# Substitutions in a nanobody designed against YhjQ

The starting design was a 118-residue nanobody (VHH) modelled against the cellulose synthase operon protein YhjQ from Photobacterium. All structures and binding effects described here were predicted by computation, and none was measured in a laboratory.

Target sequence: MKRVAIVSLRGGAGSNTVTANLAQSLVHVQKDVLVVDADPVNVLRLHLGMPFSDTDGWASRICAAGDWHASGLESPHGVAFLPFGQLNQPLLKRFIAQREASLSELFSSLTRVKRGEEREHWQLYHLVLSDLQWLTELNPSDQFDLVLVVLMPDAISYSLLQHHMGRFEAFADTDHQAPLKFVLNQFQPETELSRDFMLVMKNELGSQLSPVVLHRDMALMDSVANLTTVQHYSPGSQAARDYQSLALWCIALLSSN

Starting design: EVQLVESGGGLVQPGRSLTLSCAASGFDLSRVAAGWYRQAPGKQRELVAAIFGRFTSYADSVKGRFTISRDNAKNSIYLQMNSLRPEDTALYYCARSNRSSPLGYGVWGQGTQVTVSS

Predicted structure:
């Protein structure tokens, strides 16, 4: 089983889009995939076909003392997922205080039943940046295999990368931690600014930067507006090729173990 | 029109095995979370096992002994119960998720009794 954490460096970097489309590309290459959305914004579900009016989720069920297992769904295209759910402000404040305990319960409870020859299972956790602390507190038997940090080739992402660099270096130096890798999103090869910041990010991050670059592509915006992933909305798009490359890179990176 | 029908309960000796079945009608069980719950006399209903997609979850008290499975062609879920203990004695319910209510499942079966006694 492979476990991958995906976080955004900043708001608007697109880690929900990355998580959903990476999950779908992994399903297309014969992986069994579960997506767990731990972002209170609760928008990843729209990429996986959940109607806007359906606000059910694992976190909202925990807050109501209900059964969080009941929030699980499968997308029309074979991605299993646990949506976060919608919390009002008082419940969200309370949930934030219990976040790590709730995540730890969820994480420890998730299992796969093996019946003969089964596909490799992947779990993708869409987390928030502050969850890096929770990752350092996991038992050695429950470690993540990869942490992906999504950023944009722009000045805001560069500034935040500089601000957090010591944190990322400390995380990478922590005994027995998952490798931390960075992915550029919303790249615009036709603009000098985007190309310049890509070179800056390569210099700063070196081998920690994925060689796969995710392009800005209107097909991604159109696909989520149609409650699906880009592989089904526009299979010939640049974005569909980007996410296929990202999935293959993740598989290759984790297969060397 | 929407129904869940449990079957396969009965009286069994400790250490024996039993398989529960749940047939769904009026909806596609493969697209939603579903599970098994149990209620012992004088106790609250508790989750035993849940399935969504190809993923499963189990109560700690049944891990390694019980297995949930789904047959999409028959629109059914199953609970294989091995190494049964007297404390497994309960009324077992099949349920499908209620997407409009966070407090529970929206569709429940009538239950099937499992009694583990020597």
């Amino acid at each position: 089983m492979k476990r991958v954490a995906i976080v955004s460096l900043r708001g608007g970097a697109g880690s929900n889009t990355v998580t959903a489309n990476l999950a779908q590309s992994l399903v297309h290459v014969q992986k069994d995939v579960l997506v767990v959305d731990a972002d209170p914004v609760n928008v990843l579900r729209l990429h996986l076909g959940m109607p806007f009016s359906d606000t059910d989720g694992w976190a909202s069920r925990i807050c109501a003392a209900g059964d969080w297992h009941a929030s699980g769904l499968e997308s029309p295209h074979g991605v299993a997922f646990l949506p976060f759910g919608q919390l009002n402000q008082p419940l969200l404040k309370r949930f934030i205080a219990q976040r790590e305990a709730s995540l730890s319960e969820l994480f420890s409870s998730l299992t796969r039943v093996k019946r003969g020859e089964e596909r490799e299972h992947w779990q993708l956790y869409h987390l928030v940046l502050s969850d890096l602390q929770w990752l350092t507190e996991l038992n050695p038997s429950d470690q993540f295999d990869l942490v992906l940090v999504v950023l944009m080739p722009d000045a805001i992402s560069y500034s935040l990368l500089q601000h957090h660099m010591g944190r990322f270096e400390a995380f990478a130096d922590t005994d027995h931690q998952a490798p931390l890798k960075f992915v550029l999103n919303q790249f615009q090869p036709e603009t000098e600014l985007s190309r310049d910041f890509m070179l800056v990010m390569k210099n700063e991050l070196g081998s920690q930067l994925s060689p796969v670059v995710l392009h800005r592509d209107m097909a991604l915006m159109d696909s989520v507006a149609n409650l699906t992933t880009v592989q089904h909305y526009s299979p010939g798009s640049q974005a569909a090729r980007d996410y296929q490359s990202l999935a293959l890179w993740c598989i290759a990176l984790l297969s060397s173990n | 029109e929407v129904q869940l029908v449990e079957s396969g309960g009965g009286l069994v000796q400790p250490g024996r095995s039993l398989t529960l079945s749940c047939a769904a009608s009026g909806f596609d069980l493969s697209r939603v979370a579903a599970g098994w719950y149990r209620q012992a006399p004088g106790k609250q209903r508790e989750l035993v096992a849940a399935i969504f997609g190809r993923f499963t979850s189990y109560a700690d008290s049944v891990k390694g002994r019980f297995t949930i499975s789904r047959d999409n062609a028959k629109n059914s879920i199953y609970l294989q119960m091995n190494s049964l203990r007297p404390e497994d004695t309960a009324l077992y319910y099949c349920a499908r998720s209620n997407r409009s209510s966070p407090l529970g499942y929206g569709v429940w079966g009538q239950g099937t009794q499992v009694t583990v006694s020597s």

Residues are numbered sequentially along each chain, without an antibody numbering scheme. The nanobody sat across the target stretch from Asp67 to Leu73. Its framework residues Tyr37 and Leu47 met target Asp67 and His69, and Ala33 of CDR1 paired its backbone with that of target Gly72. CDR2 covered the target strands carrying Asp32, Leu34 and Ala80, while CDR3 reached target Asp54, Arg61 and Ala64. Each variant was compared with its parent, the best design up to that point.

## 1. R54K

Arg54 in CDR2 formed a salt bridge with target Asp32 and lay near the like charge of target Arg119. With lysine in its place, predicted binding was about the same, and the parent was kept. Lys54 retained both the salt bridge and the positive neighbour, suggesting that either basic side chain could serve.

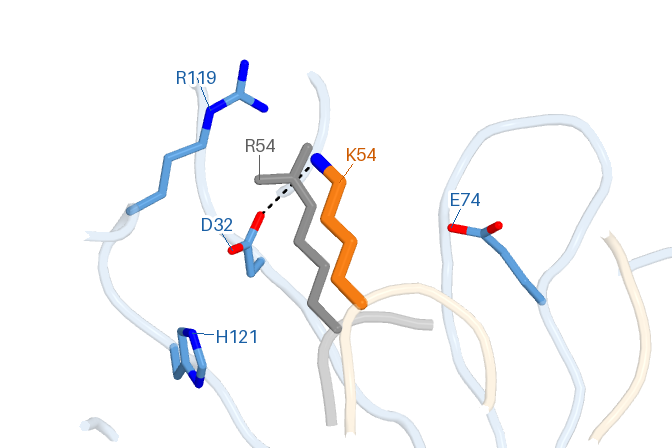
R54K, with the old side chain in gray, the new one in orange, and target Asp32, Glu74, Arg119 and His121 in blue. In every panel, a dashed line is a polar contact in that particular model; the text counts only contacts that most of the models share.

## 2. N98D and L103T

In CDR3, Asn98 made a backbone hydrogen bond with target Arg61, and Leu103 rested against target Ala64. The double variant was predicted to bind more tightly and became the parent. Asp98 and Thr103 made the same contacts as before, leaving the gain unexplained. A negative charge near target Arg61 may have helped, but neither substitution was tested alone.

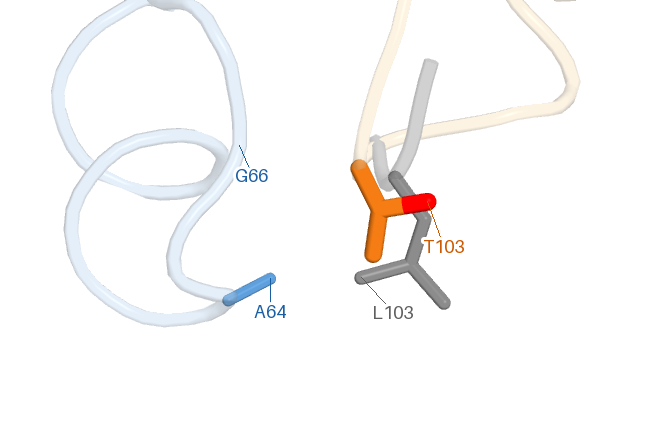
L103T beside target Ala64 and Gly66.

## 3. S101D

Ser101 of CDR3 also shared a backbone hydrogen bond with target Arg61. Aspartate left the modelled interaction essentially unchanged and was not adopted. Asp101 only grazed the arginine, and binder Ser57 lost its bond to the backbone of target Ser109. A new contact between binder Pro102 and target Ala64 may have offset these losses.

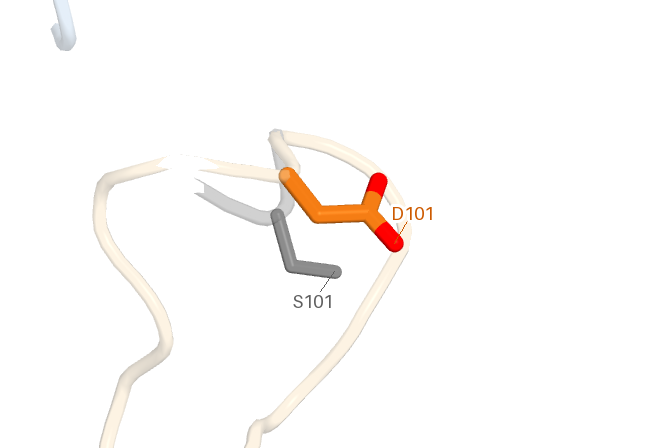
S101D, with no target residue close enough to be drawn.

## 4. R54T and G104I

This variant replaced Arg54, the CDR2 partner of target Asp32, and Gly104 in CDR3, whose backbone bonded to target Arg61. It was expected to be a weaker binder and was set aside. Thr54 exchanged the salt bridge for a backbone hydrogen bond with target Arg112, while Ile104 made no lasting contact. Either the missing charge or the loss of glycine's flexibility could have been responsible.

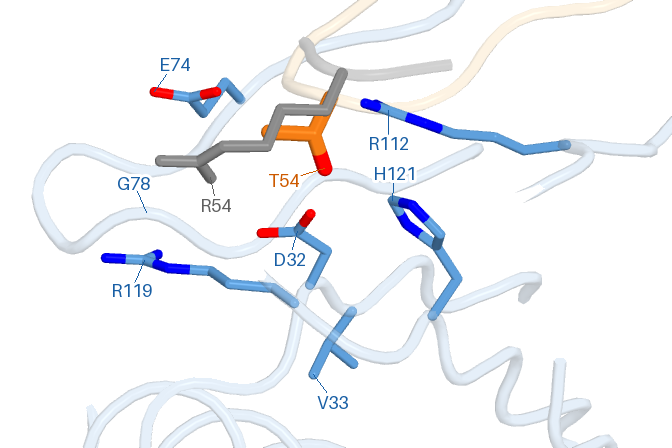
R54T with nearby target residues, including Asp32, Arg112 and Arg119.

## 5. P102E and Y105V

Within CDR3, Pro102 lightly brushed target Arg61, Ala64 and Gly66, and Tyr105 lay against target Ala70. The modelled interaction became much weaker when both were replaced, so the parent stayed. No reliable binding arrangement emerged from which to read new contacts. The loop may have needed proline's rigidity, tyrosine's broad ring, or both.

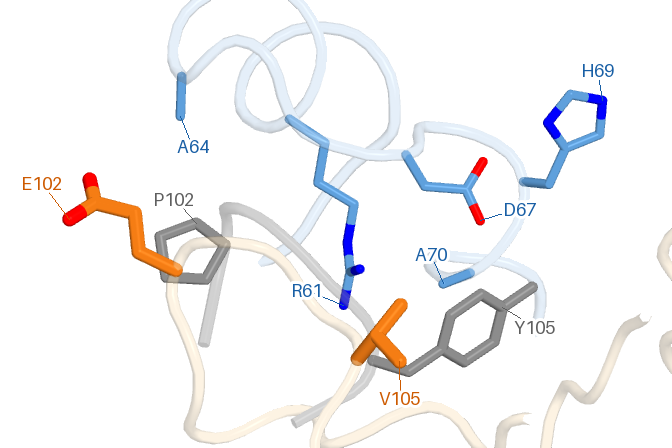
P102E and Y105V with target Arg61, Ala64, Asp67, His69 and Ala70.

## 6. D28S

Asp28 in CDR1 had no persistent contact with the target. The serine variant was predicted to bind more tightly and was carried forward. Ser28 made no steady contact either, but binder Arg31 and Val32 now touched target Glu74 and Leu73, respectively, while binder Ser57 lost its bond to target Ser109. The benefit was probably indirect, perhaps from a shift in CDR1 or less negative charge facing an acidic surface.

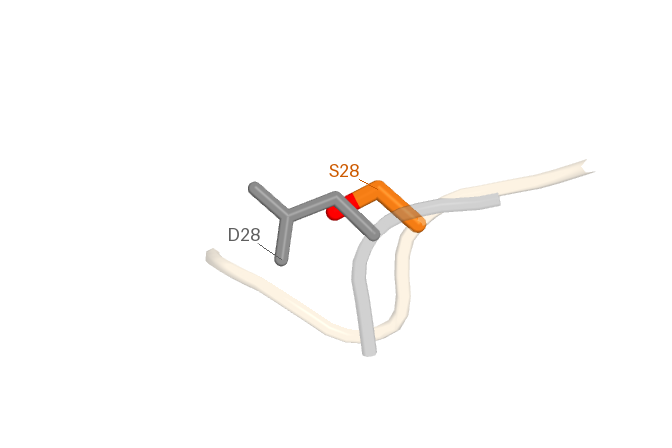
D28S, with no target residue within drawing distance.

## 7. A33V and F55L

Ala33 in CDR1 fitted against target Ala70 and Gly72, bonding backbone to backbone with the latter. Phe55 in CDR2 covered target Val33, Leu34, Ala80 and Val113. Substituting both gave a variant predicted to bind far more weakly, and it was dropped.

Binder Val33 kept the packing but lost the hydrogen bond, and Leu55 touched target Leu34 and His121. Binder Arg31, Val32 and Ala50 also lost contacts. The branched valine may have held the two backbones apart, although this variant alone could not separate the substitutions.

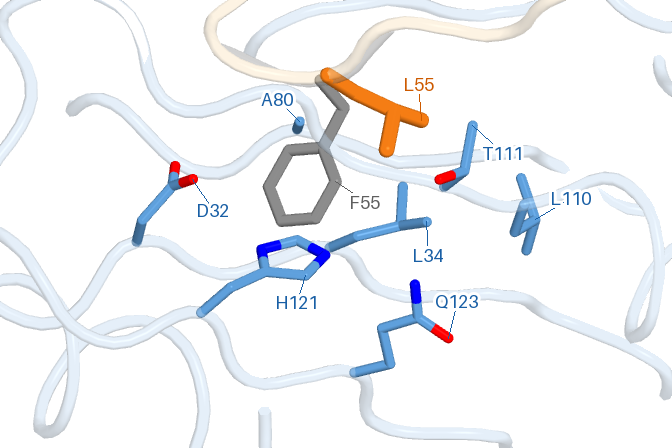
F55L among target residues including Asp32, Leu34, Ala80 and His121.

## 8. F55L

Here Phe55, on the same hydrophobic patch, became leucine while binder Ala33 stayed in place. The modelled interaction got weaker, and the parent was retained. Leu55 still reached target Leu34, Ala80 and Val113 and traded target Val33 for His121, so the contacts offered no clear cause. The milder decline suggested that A33V had added to the loss in variant 7.

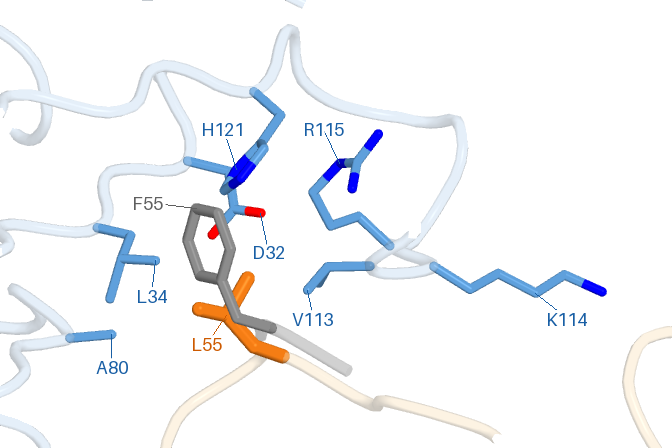
F55L with target residues including Leu34, Ala80, Val113 and His121.

## 9. S57V

Ser57 in CDR2 formed a hydrogen bond with His69, on a target helix. With valine there, the design was expected to be a much stronger binder, and it became the parent. Val57 packed against target Trp68 and His69, and binder Tyr105 gained packing and a hydrogen bond with that histidine. Binder Val32 and Phe55 lost touch with target Leu73 and Val113, respectively. A compact nonpolar side chain probably suited the aromatic rings better than a hydroxyl did.

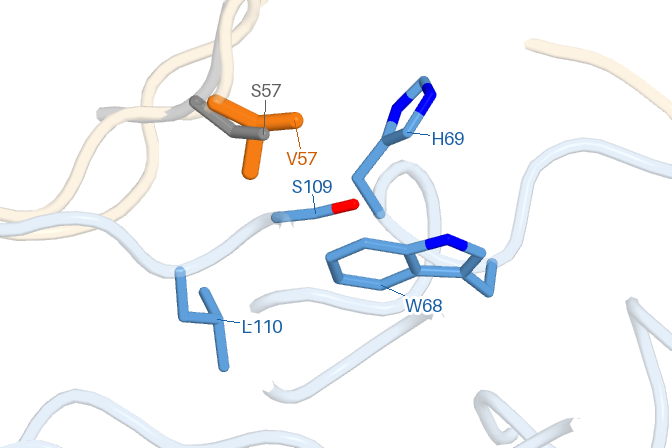
S57V beside target Trp68, His69, Ser109 and Leu110.

## 10. T103Y and Y105H

In CDR3, Thr103 paired its backbone with that of target Asp67, while Tyr105 lay on target His69 and Ala70 and hydrogen-bonded to the histidine. Predicted binding fell sharply with the two substitutions, and neither was kept. Tyr103 touched target Ala64 but lacked the backbone bond, and His105 had no stable contact. The backbone bond to target Arg61 passed from binder Gly104 to Asp98. The loop had probably shifted, though either change could have caused this.

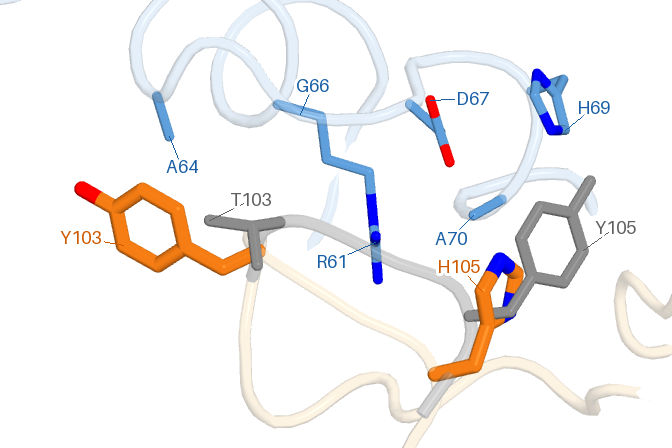
T103Y and Y105H with target residues including Ala64, Asp67, His69 and Ala70.

## 11. F55W

In the current parent, Phe55 of CDR2 contacted the target strand residues Asp32, Val33, Leu34, Ala80 and His121. Tryptophan made no appreciable difference to predicted binding, so phenylalanine stayed. The larger ring left target Asp32 and Ala80 and reached target Met1, Trp122 and Gln123, apparently an even exchange.

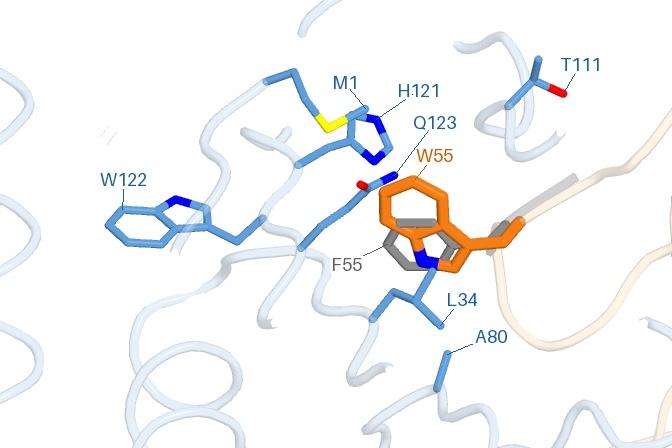
F55W with target residues including Met1, Leu34, His121, Trp122 and Gln123.

## 12. F55Q

The same Phe55, lying across the target strands, was next replaced by polar glutamine. This variant was predicted to bind about as tightly as the parent, which was retained. Gln55 touched target Leu34 and Leu110 and formed a hydrogen bond with target His121. The ring therefore seemed dispensable in this parent.

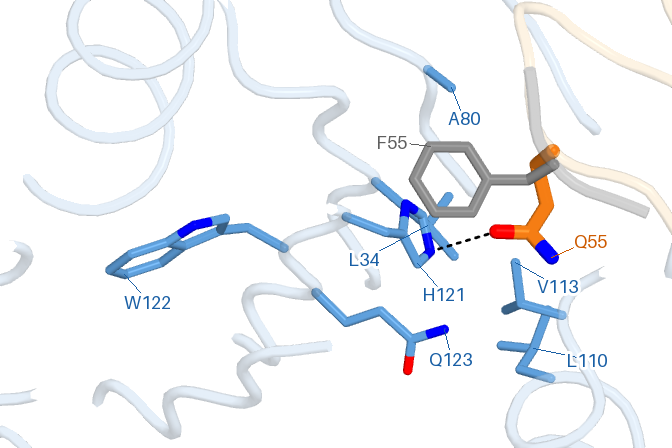
F55Q with target residues including Leu34, Leu110 and His121.

## 13. F52V and G53H

In CDR2, Phe52 pressed against target Leu34, Gly72 and Leu82, while Gly53 only skimmed target Glu74 and Ala80. The modelled interaction held roughly steady after both were changed, and the pair was not carried forward. Val52 contacted target Gly72 and Leu73, and His53 settled against target Glu74 and Ala80. Binder Arg54 was no longer close to target Arg119, and binder Ser97 lost its packing with target Ala70. Gains and losses may have cancelled.

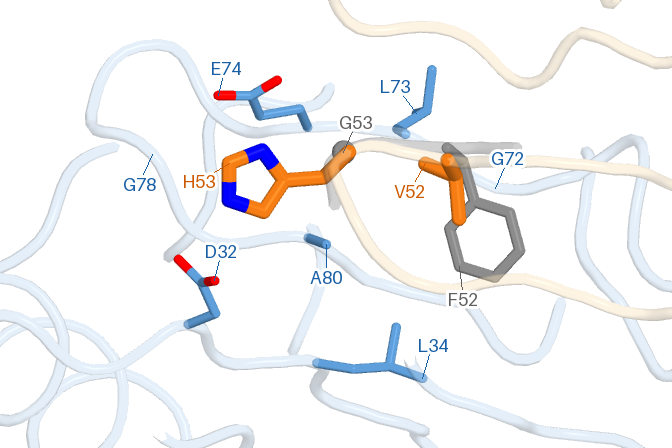
F52V and G53H with target residues including Leu34, Gly72, Leu73, Glu74 and Ala80.

## 14. F55S

Serine removed the ring with which binder Phe55 covered target Leu34 and its neighbours. Expected binding was again about the same, and the parent stood. Ser55 made only glancing contact with target Leu34, Ala80 and His121, implying that packing here contributed little. Lost bulk was thus an unlikely explanation for the F55L result, which came from an earlier parent.

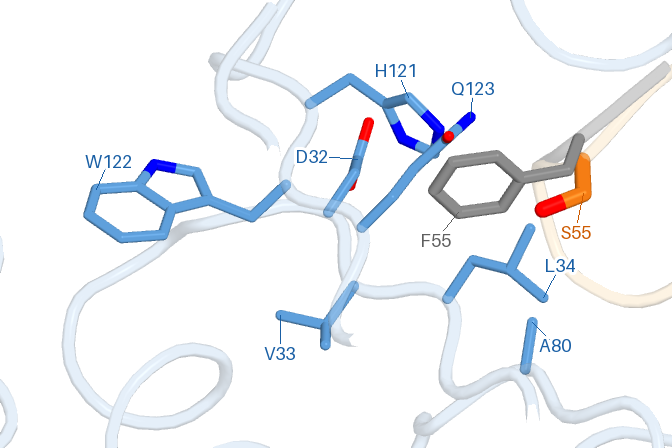
F55S with target residues including Leu34, Ala80 and His121.

## 15. V57Q

Val57 in CDR2, seated against target Trp68 and His69, was changed to glutamine. The variant was predicted to bind much more weakly, and valine was kept. Gln57 touched target Trp68 but no longer His69. Elsewhere, binder Ser97 lost its packing with target Ala70 and binder Lys63 approached the like charge of target Arg112, although binder Val32 and Phe55 regained contacts. Together with the serine comparison, this suggested that the site preferred a compact hydrophobic group to a polar one.

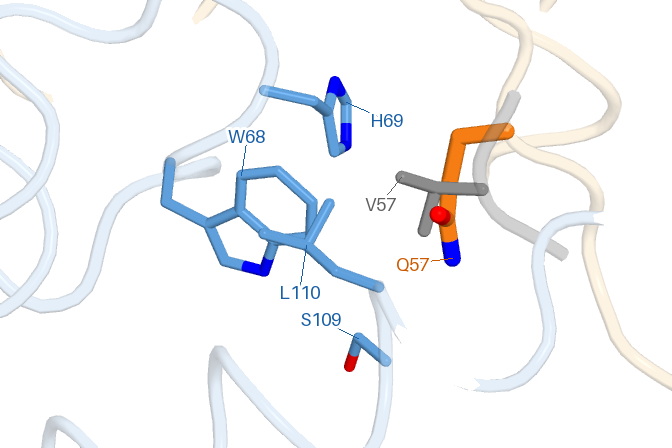
V57Q beside target Trp68, His69, Ser109 and Leu110.

## The final design and what the target favors

The best design overall was variant 9, which carried D28S, S57V, N98D and L103T. It was predicted to bind far more tightly than the starting design, and its interface was modelled with confidence.

Final sequence: EVQLVESGGGLVQPGRSLTLSCAASGFSLSRVAAGWYRQAPGKQRELVAAIFGRFTVYADSVKGRFTISRDNAKNSIYLQMNSLRPEDTALYYCARSDRSSPTGYGVWGQGTQVTVSS

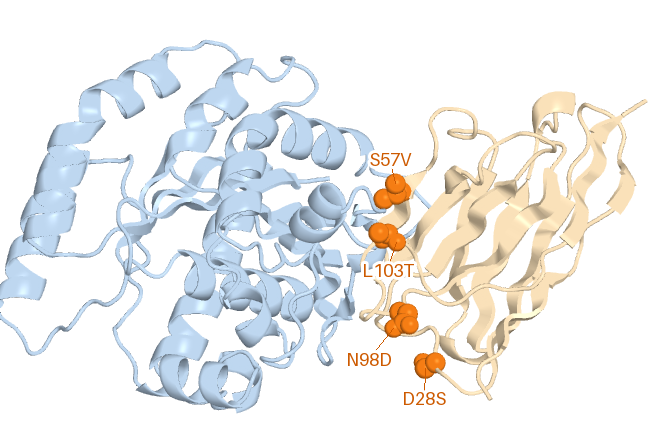
The whole final complex, with the target in pale blue, the binder in pale orange and the side chains that differ from the start as orange spheres.

The predictions favored a close fit to the target stretch from Asp67 to Gly72. The clearest preference was for a compact nonpolar side chain, valine, at binder position 57 against target Trp68 and His69. Small Ala33 and aromatic Tyr105 in the binder also appeared to carry the interface, although that evidence came from double variants. Serine was favored over aspartate at binder position 28, and Asp98 and Thr103 were favored as a pair. Either arginine or lysine served at position 54 opposite target Asp32, while position 55 accepted large, small and polar residues in the final parent.

The predictions argued against polar serine or glutamine at binder position 57 and, in an earlier parent, leucine at 55, especially with added bulk at 33. They also disfavored removing the charge at 54 together with Gly104, and both paired CDR3 substitutions that replaced Tyr105.